The starting design is a helical minibinder that lies against a DUF739 family protein from Clostridia.

Target sequence: MDYIFDYSKLKGRTKEQGWTQEAIAERIGISSSAYSTKINNIYEFTQNEIIAIIDCLDIPINEIPAYFFTEKVQKTKQKERTMMNERN

Starting binder sequence: MSRRRREVAERFVRRAMDRMADVMAEGDEEALEKLKRRAEEAKEILASVLEALESEEGSGEVEERELRVLRRYMDFLDIYIRLIERKLRER

The binder's first and third helices form the interface. Its Met17, Met24, Phe76, Ile79 and Tyr80 cover a nonpolar target patch comprising Ile50, Ile61, Ile64, Pro65 and Phe69. Alongside, its Asp75, Asp78 and Arg82 hydrogen-bond to target Gln47. All structures and binding effects described here are computed, not measured.

## Trial 1: R65K

Binder Arg65 rests against target Asp2. Modelling R65K suggests essentially unchanged binding. Lysine keeps the contact and adds a salt bridge to Asp2, while binder Tyr80 loses target Ile64. An exposed ion pair may gain little over hydration, and the starting design stays.

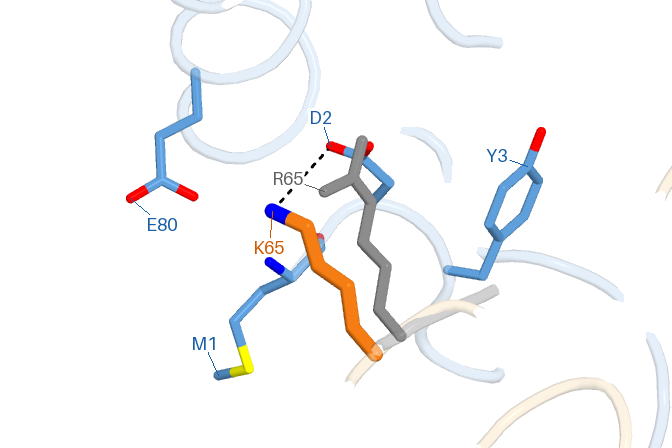
R65K near target Met1, Asp2 and Tyr3, with the old side chain gray, the new one orange and target residues blue. In every panel, a dashed line is a polar contact in that particular model; the discussion ignores those that don't recur across predictions.

## Trial 2: R86N

Binder Arg86 forms a salt bridge with target Asp55. For R86N, the prediction is that binding goes down. No reliable pose emerges, and arginine stays. Short, neutral asparagine probably cannot replace its reach and charge.

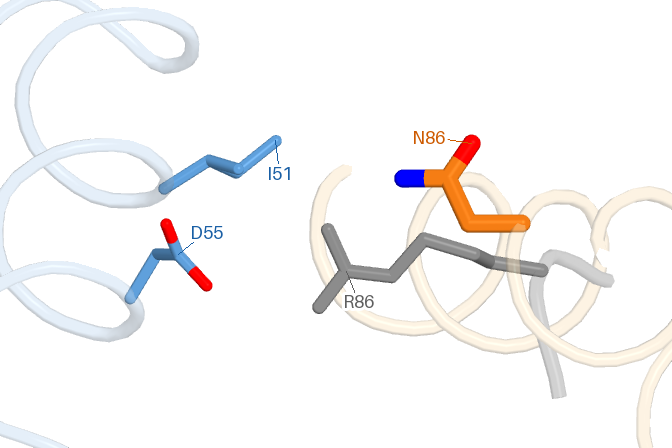
R86N near target Ile51 and Asp55.

## Trial 3: E10I+V69I+R72G+L77F

Binder Glu10 lies near the like-charged target Glu71, which Val69 also touches. Binder Arg72 lies on target Phe5 and Phe69, while Leu77 has no steady contact. Together, the substitutions are predicted to help binding, and all are carried forward.

The pose shifts. Ile69 adds target Ile4, Gly72 only grazes the phenylalanines, and binder Asp75 reaches Phe69. Ile10 and Phe77 make no steady contact. Reduced repulsion and a closer fit are plausible causes, but neither is isolated.

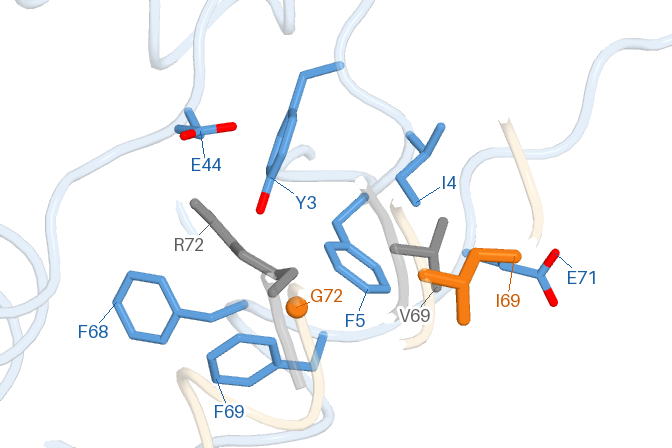
R72G and V69I near target Ile4, Phe5, Phe69 and Glu71.

## Trial 4: D75N+L83H

Binder Asp75 hydrogen-bonds to target Gln47 and touches Phe69, while Leu83 brushes target Ile51, Ile54, Ile61 and Ile64. In the model, this variant looks like a far worse binder than the best design so far, and it is dropped. Its pose is uncertain. Asparagine may alter the hydrogen bonding, or polar histidine may suit the isoleucines poorly.

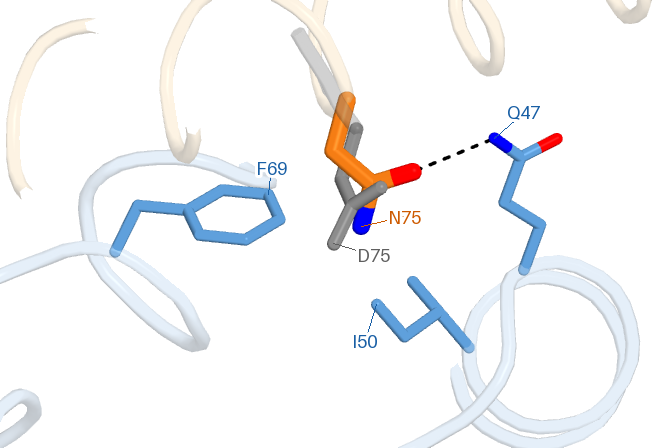
D75N near target Gln47, Ile50 and Phe69.

## Trial 5: R14D+M17E+A21G+R82E

Binder Arg14 has no steady partner, Met17 touches target Pro65, and Ala21 touches Asn62 and Pro65. Binder Arg82 hydrogen-bonds to target Gln47 and Asn48 and lies on Ile51. With these substitutions, the binder is predicted to hold far less tightly, and none is kept.

Asp14 remains unengaged and Gly21 loses contact. Glu17 and Glu82 still touch Pro65 and Ile51, but the hydrogen bonds from position 82 vanish. Their loss, and carboxylates against nonpolar surface, may both cost binding.

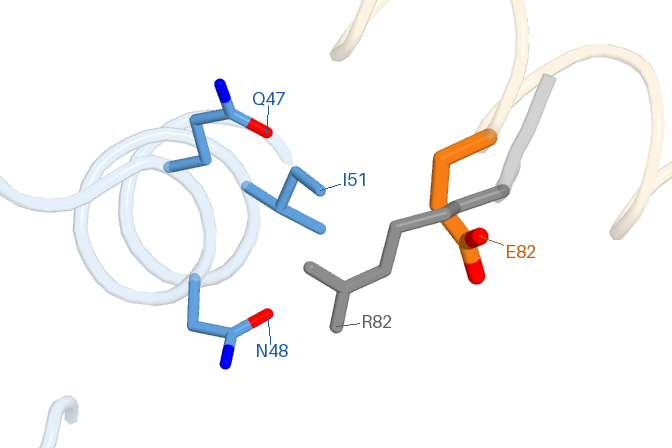
R82E near target Gln47, Asn48 and Ile51.

## Trial 6: R68K+D75L+L83R+R86P

Binder Arg68 touches target Met1 and Ile4, Asp75 bonds to Gln47, Leu83 skirts the isoleucines, and Arg86 pairs with Asp55. When all four are replaced, the predicted complex is far weaker, and the set is discarded. No dependable pose is found. Leu75 cannot hydrogen-bond through its side chain, Arg83 brings charge to nonpolar surface, and proline may disrupt the helix.

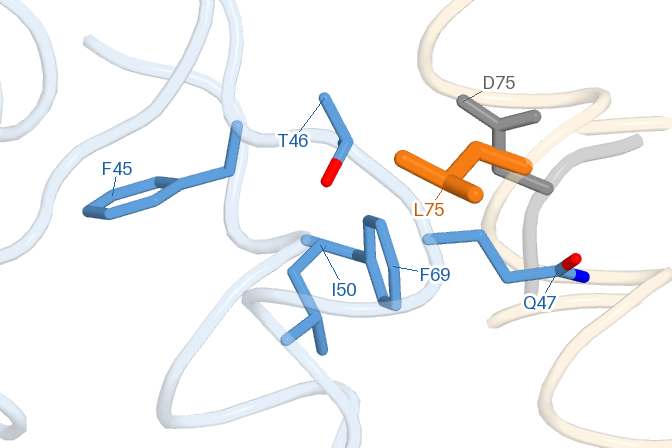
D75L near target Gln47, Ile50 and Phe69.

## Trial 7: A9V

Binder Ala9 has no steady target contact. The calculation for A9V suggests better binding, and valine is kept. It makes no steady contact either, but binder Arg14 now hydrogen-bonds to target Thr70 and the backbone of Pro65 and Phe69. The effect seems indirect, perhaps through the seating of the first helix.

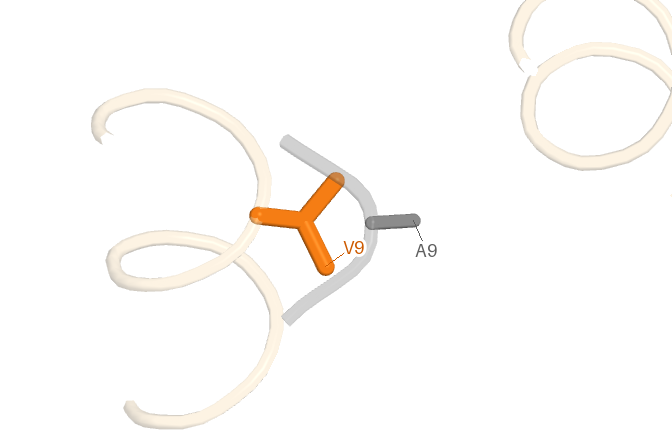
A9V, with no target residue close enough to be drawn.

## Trial 8: E7H+A21R+F76L

Binder Glu7 has no steady partner, Ala21 touches target Asn62 and Pro65, and Phe76 spans Ile64, Pro65 and Phe69. Predicted binding is down, so the set is dropped.

His7 stays unengaged, Arg21 loses Pro65, and Leu76 loses Ile64. Binder Tyr80 gains a hydrogen bond to the target's Ile61 backbone, but Arg14 loses its bonds. Leucine may underfill the space the ring occupied.

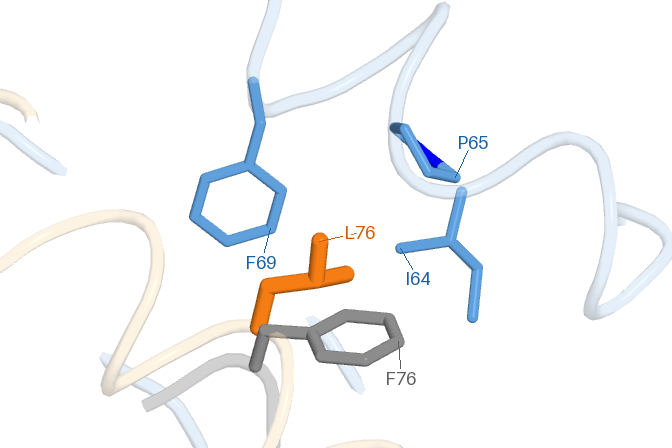
F76L near target Ile64, Pro65 and Phe69.

## Trial 9: A21I+I69M

Binder Ala21 meets target Asn62 and Pro65, and Ile69 meets Ile4 and Glu71. This pair is predicted to hurt binding greatly and is not retained. Ile21 keeps both partners, Met69 loses Ile4, and binder Arg14's hydrogen bonds disappear. Extra bulk at 21 or a poorer shape at 69 could be responsible.

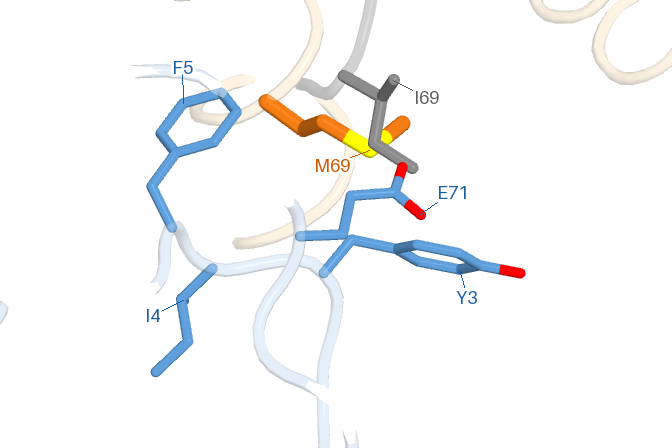
I69M near target Ile4, Phe5 and Glu71.

## Trial 10: R14Q+F76L+K87S

Binder Arg14 bonds to target Pro65, Phe69 and Thr70, Phe76 covers the nonpolar patch, and Lys87 grazes Ile61. The modelled variant looks like a worse binder than the best design so far and is set aside.

Gln14 and Ser87 make no steady contact, and Leu76 again loses target Ile64. Binder Met17, Ala21 and Tyr73 also shed contacts, suggesting a looser fit overall.

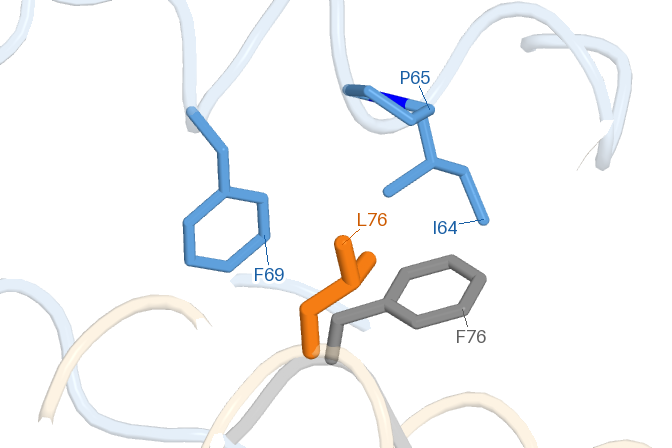
F76L beside target Ile64, Pro65 and Phe69.

## Trial 11: R11Q+L83V

Binder Arg11 has no steady partner, and Leu83 lightly touches target Ile51, Ile61 and Ile64. With R11Q+L83V, the binder is expected to bind far less tightly, so neither is kept.

The pose shifts, Val83 settles on Ile61, and Gln11 remains unengaged. Binder Arg68 gains a salt bridge to target Glu44, while Arg14 loses its bonds. Valine's shorter, branched side chain may seat the helix less well.

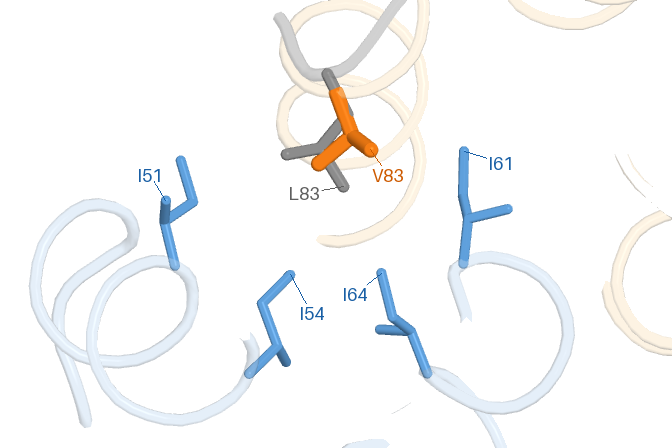
L83V near target Ile51, Ile54, Ile61 and Ile64.

## Trial 12: D18H+S48A+Y80F

Binder Asp18 grazes target Pro65, Ser48 has no steady contact, and Tyr80 rests on Ile61. When these substitutions are introduced, the predicted complex is tighter, and all are carried forward.

His18 packs against Pro65, Phe80 keeps Ile61, and Ala48 stays unengaged. Binder Ala25 reaches target Asn62. Binder Arg14 trades its earlier hydrogen bonds for a salt bridge with target Glu71, so those bonds appear dispensable. Shedding a carboxylate and a hydroxyl beside nonpolar surface may help.

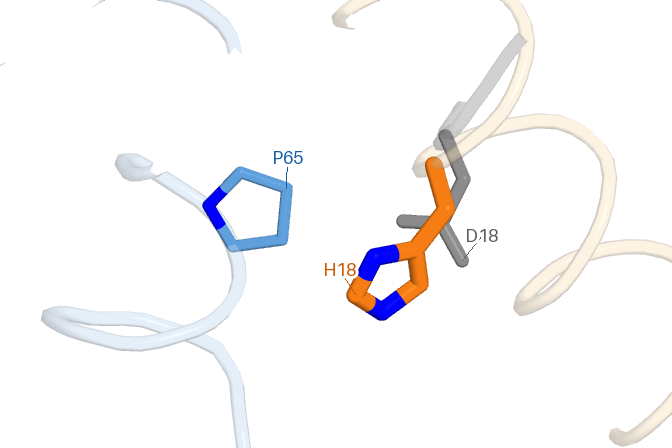
D18H near target Pro65.

## Trial 13: R11H+D22N+I69N+D75Y

Binder Arg11 is unengaged, Asp22 grazes target Asn62, and Ile69 touches Glu71. Binder Asp75 bonds to target Gln47 and touches Phe69, with the like-charged Glu44 nearby. Modelling suggests far poorer binding, and the set is dropped.

The pose shifts, and His11, Asn22 and Asn69 make no steady contact. Tyr75 lies on target Phe5 and Phe69 without the Gln47 bond. Binder Arg14, Met17 and His18 also lose partners, which contacts gained elsewhere apparently cannot offset.

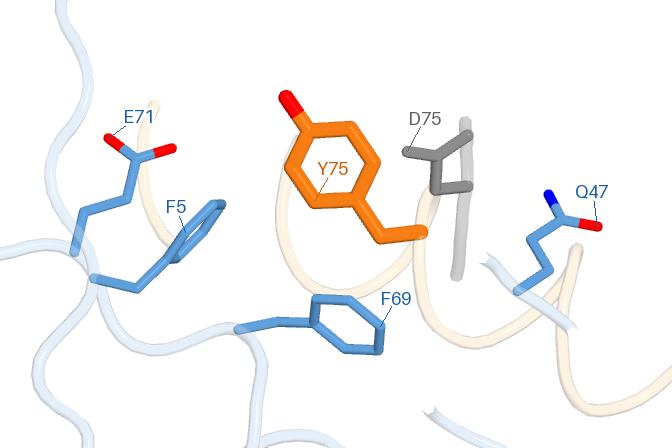
D75Y near target Phe5, Gln47, Phe69 and Glu71.

## Trial 14: H18R+A52E+I69V+D78Q

Binder His18 touches target Pro65, Ala52 is unengaged, Ile69 touches Glu71, and Asp78 hydrogen-bonds to Gln47. Here predicted binding is sharply down, and nothing is kept.

Arg18 and Glu52 have no steady contact, and Val69 retains Glu71. Gln78 touches Gln47 without bonding to it. The missing ring and hydrogen bond are both plausible causes.

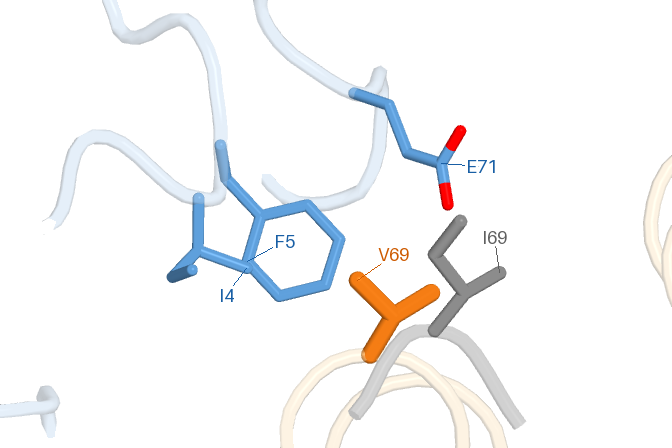
I69V near target Ile4, Phe5 and Glu71.

## Trial 15: R11E+M17H+R65L

Binder Arg11 is unengaged, and Met17 covers target Pro65 and Phe69. Binder Arg65 now touches target Ile4 and hydrogen-bonds to Gln74 and the Lys72 backbone. The combination is predicted to hurt binding badly and is discarded.

Glu11 makes no steady contact, His17 exchanges Phe69 for Asn62, and Leu65 lies on Tyr3 and Ile4 without hydrogen bonds. Binder His18 and Ala21 both lose Pro65. These losses probably outweigh a new salt bridge from binder Arg68 to target Glu44.

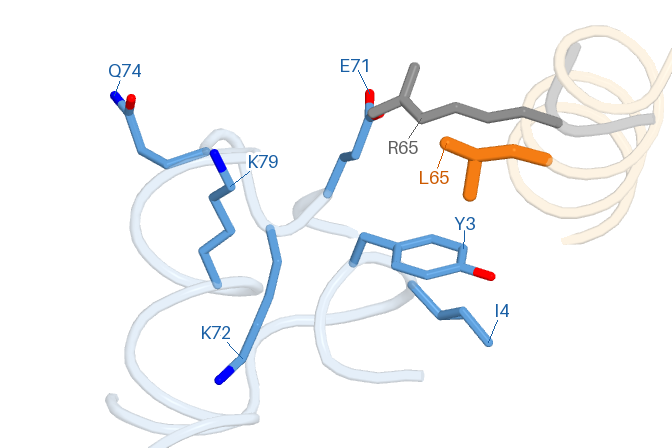
R65L near target Tyr3, Ile4, Lys72 and Gln74.

## Trial 16: V13S

Binder Val13 has no steady target contact. The V13S variant looks, by prediction, far worse than the best design so far, so valine stays.

The pose shifts, with Ser13 grazing target Glu86. Binder Arg65 takes over the Glu71 salt bridge from Arg14, while Met17 loses target Phe69 and His18 loses Pro65. Valine may support the binder's own packing, holding the first helix in place.

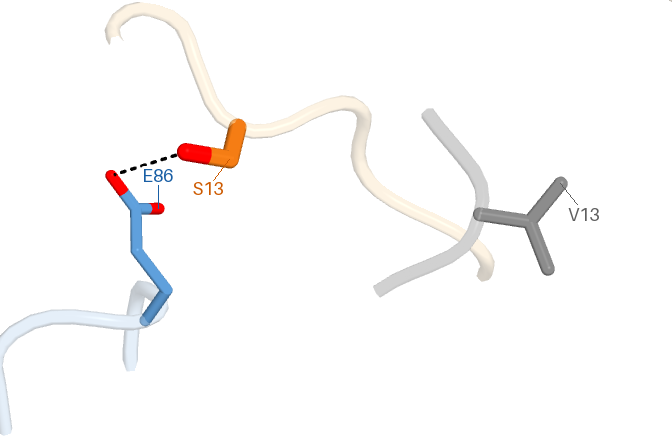
V13S near target Glu86, with the old binder laid onto the new pose.

## Trial 17: M24A+A52Q

Binder Met24 rests on target Ile61, and Ala52 has no steady contact. With M24A+A52Q, the modelled binder appears to hold more tightly, and both are kept. Ala24 still touches Ile61, and Gln52 remains unengaged. A smaller side chain might ease the fit, but the contacts do not explain the gain.

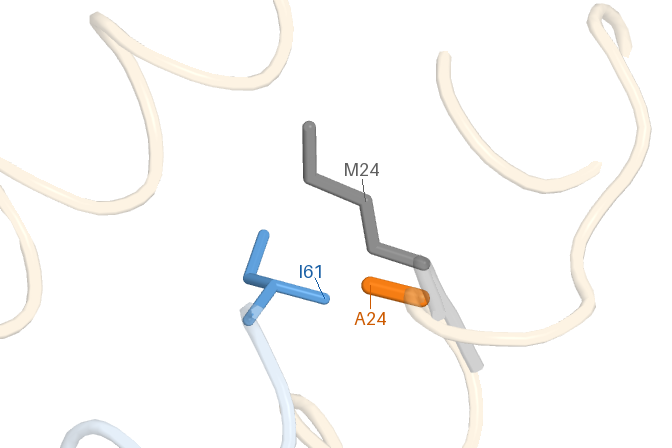
M24A near target Ile61.

## What the target asks of a binder

The best design overall carries A9V+E10I+D18H+M24A+S48A+A52Q+V69I+R72G+L77F+Y80F. It is predicted to bind far better than the starting design, with a confidently modelled interface.

Final binder sequence: MSRRRREVVIRFVRRAMHRMADVAAEGDEEALEKLKRRAEEAKEILAAVLEQLESEEGSGEVEERELRILRGYMDFFDIFIRLIERKLRER

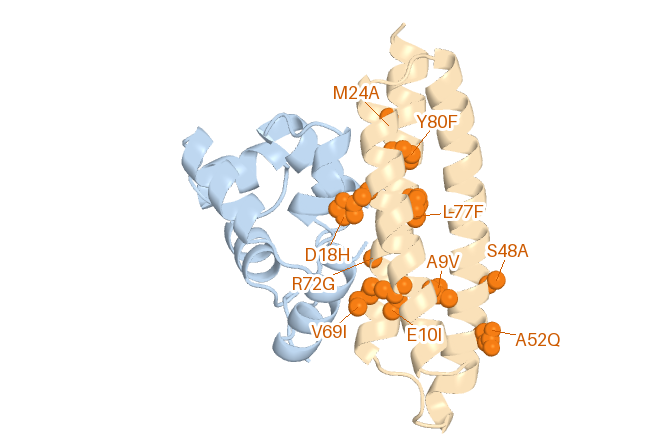
The final complex, with the target pale blue, the binder pale orange and side chains that differ from the start as orange spheres.

The predictions favor close, largely nonpolar cover of the target's central patch. Binder Phe76, Ile79 and Phe80 supply large hydrophobic side chains, Met17 and His18 lie over target Pro65, and small alanines at 21, 24 and 25 meet target Ile61 and Asn62. Binder Ile69 and Tyr73 extend the cover to target Ile4 and Phe5.

Around this patch, they favor specific polar partners: binder Asp75 and Asp78 for target Gln47, and arginines at 82 for Asn48, 86 for Asp55, 14 for Glu71 and 65 for Gln74. Most of these preferences are inferred from grouped substitutions, though Arg86 is tested alone.

The predictions argue against replacing binder Asp75 or Leu83, shrinking Phe76, putting polar side chains at 17, or crowding position 21. They also favor valine at 9 and 13, where single substitutions change computed binding even though neither valine steadily touches the target.